Scientist: The target is a stage 0 sporulation protein A homolog: MIRIVLADDHTIVRNALKMLLNHQPDIEVVGTAADSQEAYEVVSRLKPDIVMLDISMPPGESGVIAAGRIHSDFPEVKIIMLTMHADKEYLLYTVQNGVSGYLLKNVPEEELIEAVHTVYAGSDYISKEMVPHLVDGFVNRHEEGKSGYLTLRERELEVLTLIARGYGNKEIGEKLFISVKTVESYRAKIMNKLGLRTRAELVDYALKKKLLQ

The starting minibinder, 65 residues long, is: GEEEKERELRELAKLENKVLQVFSATIMRLIRKGEEALEDVLEVYSIMKRLSKEFDKRHEEIESQ

Predicted structure:
């Protein structure tokens, strides 16, 4: 009996998927969740074979965050992401962070059931419609890695590297023998050159470059 | 006839799904290994695209019978 926790914030969709899955003699939906935090709690309590997570559970990106936490804390639980749309921004990240299945919600019932059996057996499953987006994301990240940070001057690159290591502005200033105001100026120049709008985007960019090294 | 054409199309679709899923799963596993797998990902994806086109051609041949 394959034990599934199903997480989706749309009650009608959640109930329809539960009914389709429970119709199979070897599959049982043992719990449901309407948001990311509930999904984590239900998985922690029930320890299912598979958790099926909607990517878009309010607020914002909560399904992606839940997938990462579940993978870290319960690595034996397999993760299938469900999405209404091909969203290439999160697709690469989730594949690289422990997701075993990735499906559009509108796939035929046959494909949904095949994905469950494939993932339960220890293989990966991705809707073929998503593969071009996954490959494009992977290629684009590689190309950005080759050219994006290469437009930075040496001092700007030193600042970016220290951000990736987790240092704050004061620590960066101390290590490079410059003022905090000068560090802030370098951060602004880095963000402008890389087309980044927020401090969170800058930190995320820096961490991605560290992971590529 | 139409019944035989429909059977051939269903069998073709089953084969296509099975074959392309093997390539899709392989691409996922390679991407999980990271940047060093870029050349392998592109090679496997190129083969997958060629196979998809061949399935499309065969589908259209059956449809036009």
């Amino acid at each position: 009996m394959i034990r599934i926790v199903l997480a989706d914030d749309h009650t009608i969709v959640r109930n329809a998927l539960k009914m389709l899955l429970n119709h199979q003699p070897d599959i049982e939906v043992v719990g449901t969740a309407a948001d990311s935090q509930e999904a984590y709690e239900v998985v922690s309590r029930l320890k299912p074979d598979i958790v099926m997570l909607d990517i878009s559970m309010p607020p914002g990106e909560s399904g992606v965050i839940a997938a990462g936490r579940i993978h870290s804390d319960f690595p034996e639980v397999k993760i299938i992401m469900l999405t209404m749309h091909a969203d290439k921004e999160y697709l690469l990240y989730t594949v690289q962070n422990g997701v075993s299945g990735y499906l559009l919600k509108n796939v035929p019932e046959e494909e949904l059931i095949e994905a469950v059996h494939t993932v339960y057996a220890g293989s990966d499953y991705i809707s073929k419609e998503m593969v071009p987006h996954l490959v494009d994301g992977f290629v684009n990240r590689h190309e950005e890695g080759k050219s994006g940070y290469l437009t930075l001057r040496e001092r700007e690159l030193e600042v970016l590297t220290l951000i990736a290591r987790g240092y704050g502005n004061k620590e960066i200033g101390e290590k490079l023998f410059i003022s905090v105001k000068t560090v802030e100026s370098y951060r602004a120049k880095i963000m402008n050159k890389l087309g980044l709008r927020t401090r969170a985007e800058l930190v995320d960019y820096a961490l991605k470059k560290k992971l590529l090294q | 006839g139409e019944e035989e054409k429909e059977r051939e199309l269903r069998e073709l679709a089953k084969l296509e799904n099975k074959v392309l899923q093997v390539f899709s799963a392989t691409i996922m596993r390679l991407i999980r290994k990271g940047e060093e797998a870029l050349e392998d990902v592109l090679e496997v994806y190129s083969i997958m695209k060629r196979l998809s086109k061949e399935f499309d051609k065969r589908h259209e041949e059956i449809e036009s019978q």

Where do they meet?

Colleague: Structures and binding effects here are all computed, not measured. The binder's first helix runs past target Lys128, Asp124 and Val95, while its second covers a largely hydrophobic stretch from Val131 to His142. Residues numbered above 65 are always the target's, and the others we discuss are the binder's.

Scientist: Gln21 hydrogen-bonds to Asp124's backbone and touches Tyr125; loop residue Glu35 touches His142. Is predicted binding better after Q21L/E35F, or not?

Colleague: Not better; about the same. Leu21 loses the hydrogen bond, while Phe35 adds Phe138 and Arg141. Gains and losses may cancel.

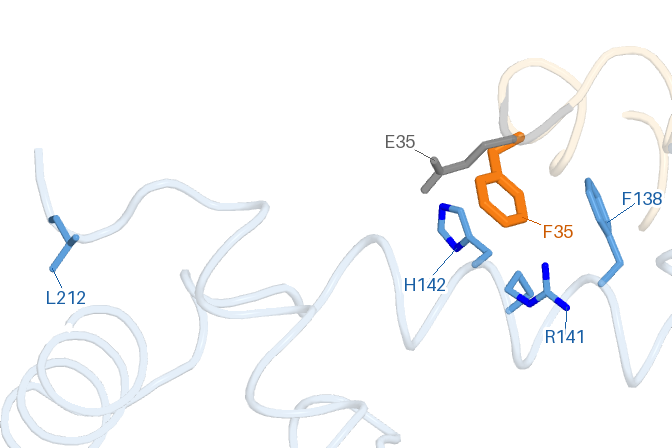
E35F near target Phe138, Arg141 and His142, with the old side chain gray, the new orange and target residues blue. Here and below, any dashes link polar atoms that lie close in one sampled model; the text goes by what most predictions agree on, which may be fewer bonds.

Scientist: In the first helix, Met28 lies against Val95, Asp124 and Ile126, and Ile31 against Gln96, Leu134 and Phe138. Would Q21G/M28Q/I31V help or hurt?

Colleague: Hurt badly, the prediction says. Val31 keeps its neighbours, but Gly21 loses contact, and Gln28 trades Ile126 for backbone hydrogen bonds to Val99 and Ser100. Lost packing and a helix-loosening glycine may both matter.

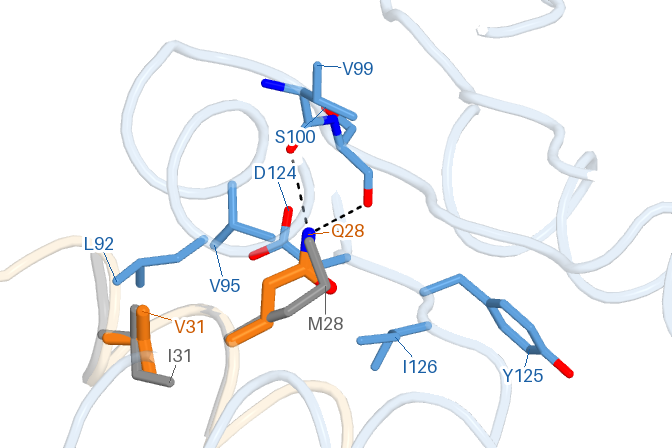
M28Q/I31V near target Val95, Val99, Ser100 and Ile126.

Scientist: In the second helix, Val41 meets Val135 and Phe138, while Leu42 grazes Val135 and Val139. How does M28R/V41F/L42F affect the computed favourability of binding?

Colleague: It drops sharply. No reliable complex emerges, so buried charge or crowding is only a guess.

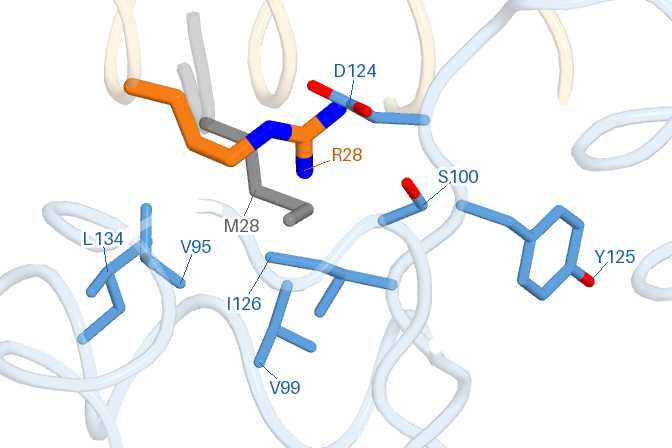
M28R with target Val95, Asp124 and Ile126.

Scientist: Arg29, beside Met28, just brushes Asp124. Suppose someone swaps in M28L/R29M. An upgrade?

Colleague: No, a predicted downgrade. Leu28 misses Ile126, and Met29 has no lasting contact. Methionine's reach may matter at 28.

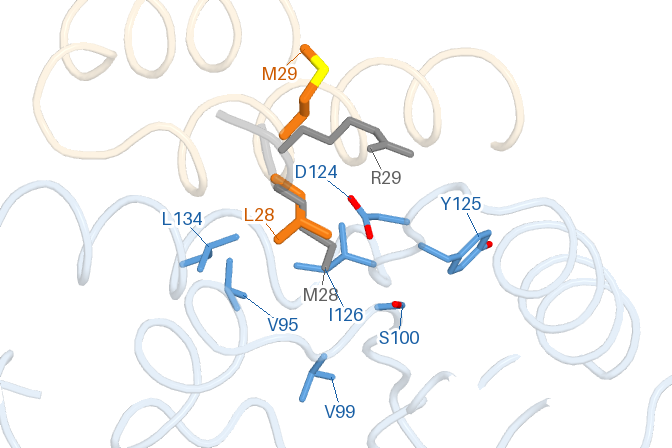
M28L/R29M near target Val95, Asp124 and Ile126.

Scientist: Glu16 skims Lys128, and Leu38 rests on Phe138, Val139 and His142. Say we introduce E16V/Q21S/L38H. Gain, loss or no real change?

Colleague: A predicted loss. Val16 and His38 hold no contacts, and Ser21 only grazes Glu114. Histidine may be too polar for leucine's patch, though its effect isn't isolated.

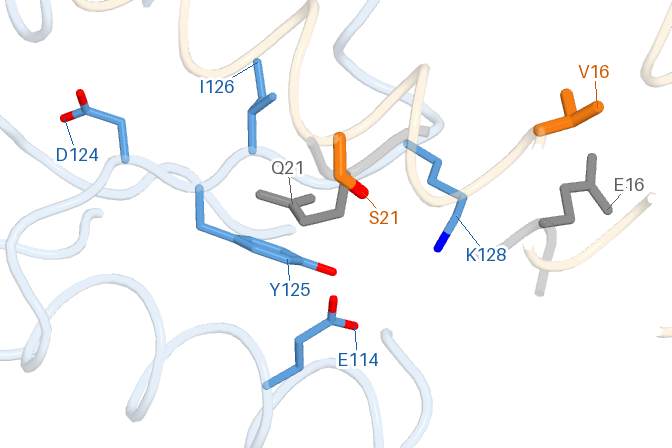
E16V/Q21S near target Glu114, Tyr125 and Lys128.

Scientist: Arg32 pairs with Asp124 and hydrogen-bonds to the backbones of Val95 and Val99; loop residue Gly34 hardly reaches Gln96 and Phe138. Is binding better after R32H/G34W?

Colleague: It's predicted to be far worse, with no dependable placement. Histidine probably cannot replace that charged network, and tryptophan may strain the loop.

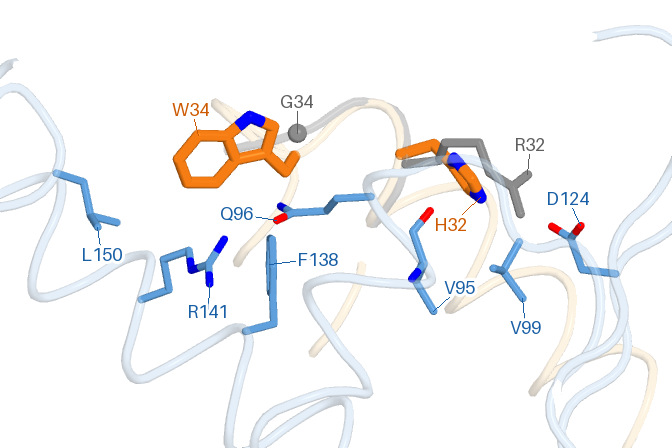
R32H/G34W with target Val95, Gln96, Asp124 and Phe138.

Scientist: Would R29A/E35R/V41A, at the positions facing Asp124, His142 and the Val135 patch, help or hurt?

Colleague: Hurt, in the model. Ala29 and Arg35 keep their predecessors' contacts, but Ala41 loses Val135. Alanine may be too small there, despite new contacts nearby.

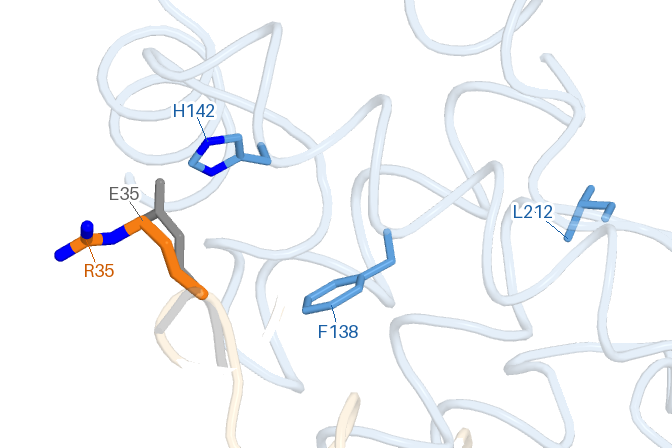
E35R near target Phe138 and His142.

Scientist: Ala25 touches Asp124, and Tyr45 spans Val131, Pro132 and Val135. What does Q21R/A25S/Y45L do to computed favourability?

Colleague: It goes down. Arg21 forms a salt bridge with Glu114 and Ser25 bonds to Asp124's backbone, but Leu45 keeps only Val135. The polar contacts may not repay losing the broad ring.

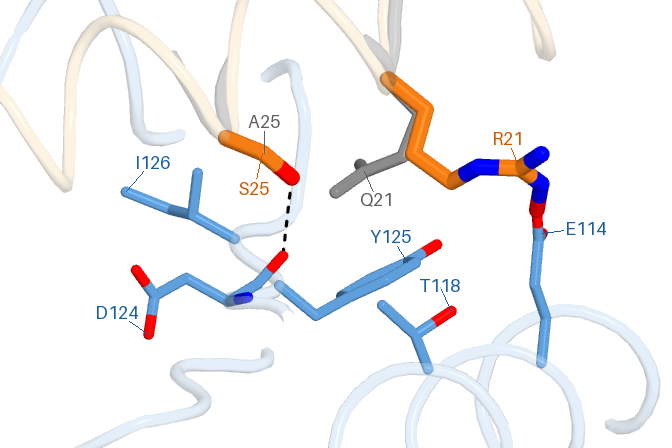
Q21R/A25S near target Glu114, Asp124 and Tyr125.

Scientist: Asn17 hydrogen-bonds to Lys128. Would N17E/A25Y/R32F, which also replaces two partners of Asp124, be an upgrade?

Colleague: No, a large predicted downgrade, without a trustworthy complex. Phenylalanine cannot make Arg32's salt bridge, and tyrosine may crowd position 25.

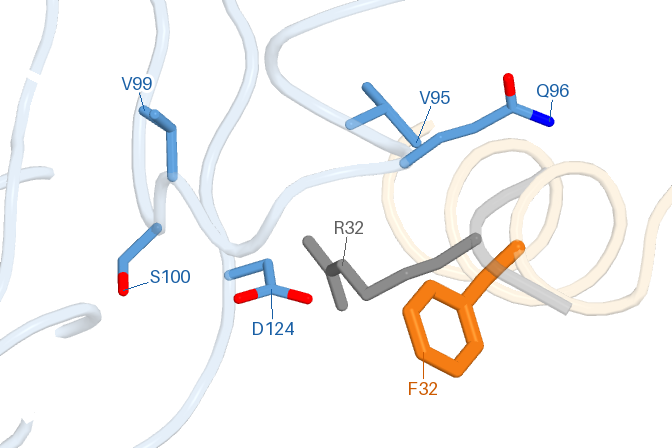
R32F with target Val95, Val99 and Asp124.

Scientist: Say we put in I31V/R32K, where isoleucine meets Leu134 and Phe138 and arginine holds Asp124. Gain, loss or neither?

Colleague: A predicted gain, so this variant displaces the starting design as the current lead. Val31 keeps its contacts and adds Val95. Lys32 retains the salt bridge and the Val99 bond, and now rests against Val95. Smaller side chains of similar chemistry may fit better, but neither earns the credit alone.

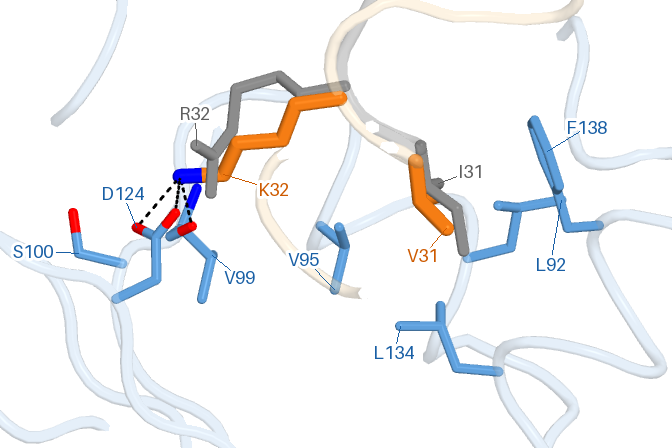
I31V/R32K near target Val95, Val99, Asp124 and Phe138.

Scientist: Now Gln21 touches Tyr125, Ala25 grazes Asp124, and Glu35 grazes Phe138 and His142. Is predicted binding better after Q21V/A25D/E35H?

Colleague: No, worse. Val21 meets Glu114 and Tyr125, and His35 meets His142. Asp25 bonds to Asp124's backbone, but the neighbouring negative charges probably repel.

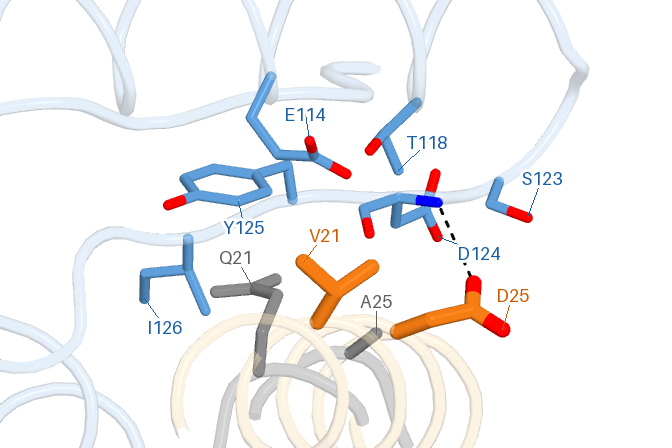
Q21V/A25D near target Glu114, Ser123, Asp124 and Tyr125.

Scientist: Loop residue Ala37 brushes Phe138, which Val41 also contacts. Would Q21V/A37I/V41I help or hurt?

Colleague: It's expected to hurt greatly. No clear arrangement explains why, though three beta-branched replacements might disturb the helices or their packing.

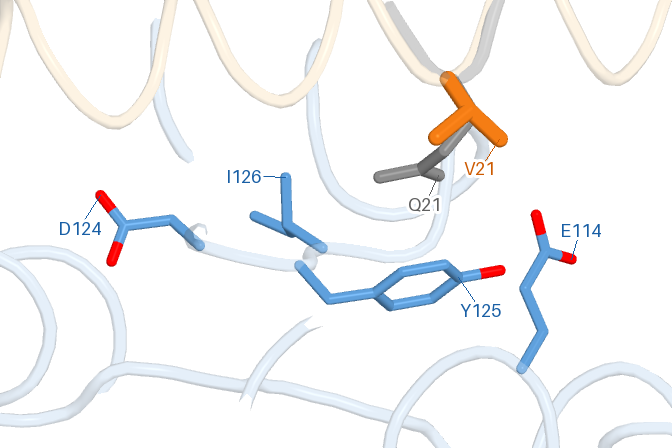
Q21V with target Glu114, Asp124 and Tyr125.

Scientist: Q21L/G34M/L42W changes Tyr125's partner and two residues at the interface's edge. How does computed favourability respond?

Colleague: It falls steeply, leaving no convincing complex. Leu21 appears tolerated in an earlier variant, so suspicion falls on losing the loop glycine or adding tryptophan.

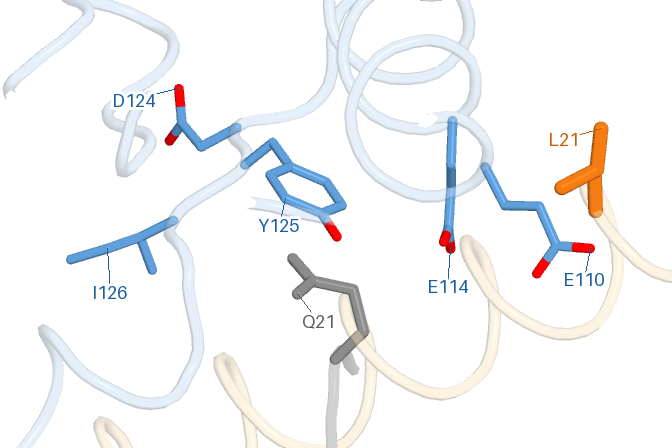
Q21L, laid onto the earlier design's pose, near target Glu114, Asp124 and Tyr125.

Scientist: In the current lead, Met28 sits among Val95, Ser100, Asp124 and Ile126, while Gln21 meets Tyr125 and Arg29 skims Asp124. Suppose someone swaps in Q21V/M28Q/R29V. An upgrade?

Colleague: No, a large predicted downgrade, with no reliable contacts to explain it. Glutamine may be too polar for methionine's niche, and the two valines may weaken the helix.

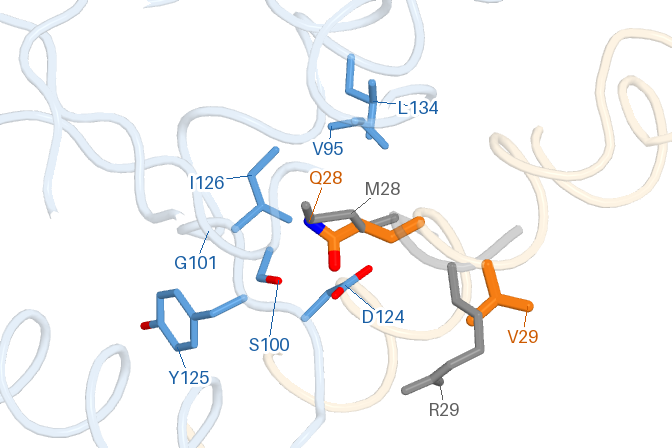
M28Q/R29V with target Val95, Ser100, Asp124 and Ile126.

Scientist: Asn17 bonds to Lys128; in the second helix, Ser46 has no regular partner and Met48 touches Val131. Say we build in N17R/S46A/M48W. Gain, loss or no real change?

Colleague: A predicted gain, and it becomes the current lead. Arg17 forms salt bridges with Glu110 and Glu114, while Glu16 pairs with Lys128. Trp48 covers Lys128, Val131 and Pro132. Charge matching and broader packing plausibly help; Ala46 makes no lasting contact but may steady its helix.

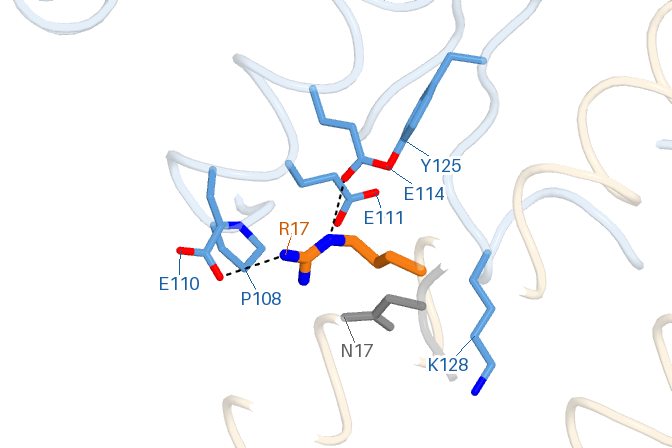
N17R near target Glu110, Glu111, Glu114 and Lys128.

Scientist: In the first helix, Ser24 lightly touches Ile126 and Val131, and Arg29 brushes Asp124. Is predicted binding better after S24M/R29T, or not?

Colleague: No, it's worse. Met24 reaches Lys128 and Val131, and Thr29 still grazes Asp124. Met28 loses Ser100, but other contacts appear, so the interface doesn't clearly explain the drop. Threonine may suit the helix less well.

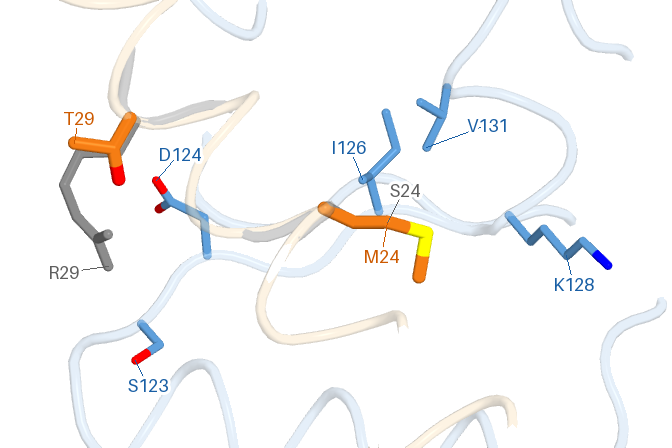
S24M/R29T near target Asp124, Ile126, Lys128 and Val131.

Scientist: Which design comes out best overall?

Colleague: The one carrying N17R/I31V/R32K/S46A/M48W, which is predicted to bind far better than the start: GEEEKERELRELAKLERKVLQVFSATIMRLVKKGEEALEDVLEVYAIWKRLSKEFDKRHEEIESQ

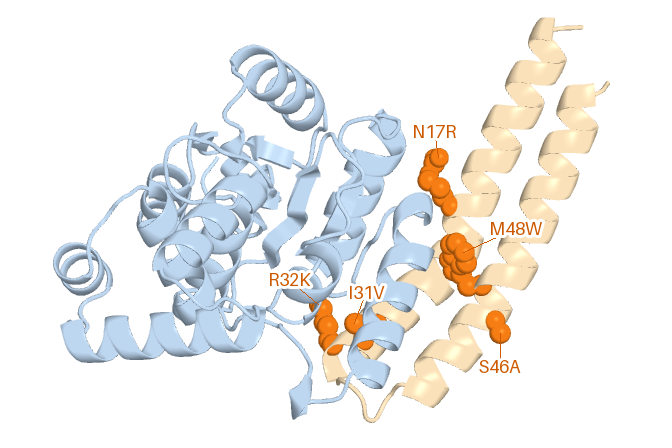
The whole final complex, with the target pale blue, the binder pale orange and side chains that differ from the start as orange spheres.

Scientist: So what does this target want from a binder?

Colleague: The predictions favour a hydrophobic centre: methionine at 28 against Val95 and Ile126, compact nonpolar residues at 31, 38 and 41 around Phe138, and broad aromatic rings at 45 and 48 over Val131 and Pro132. Around it they favour matched charges, with Lys32 facing Asp124, Arg17 facing Glu110 and Glu114, and Glu16 and Asp56 facing Lys128.

They argue against replacing Met28, losing the positive charge at 32, putting an acid at 25, shrinking 41 or 45, or adding bulk at 34, 41 or 42. Since every variant combines replacements, each preference for a single position remains an inference.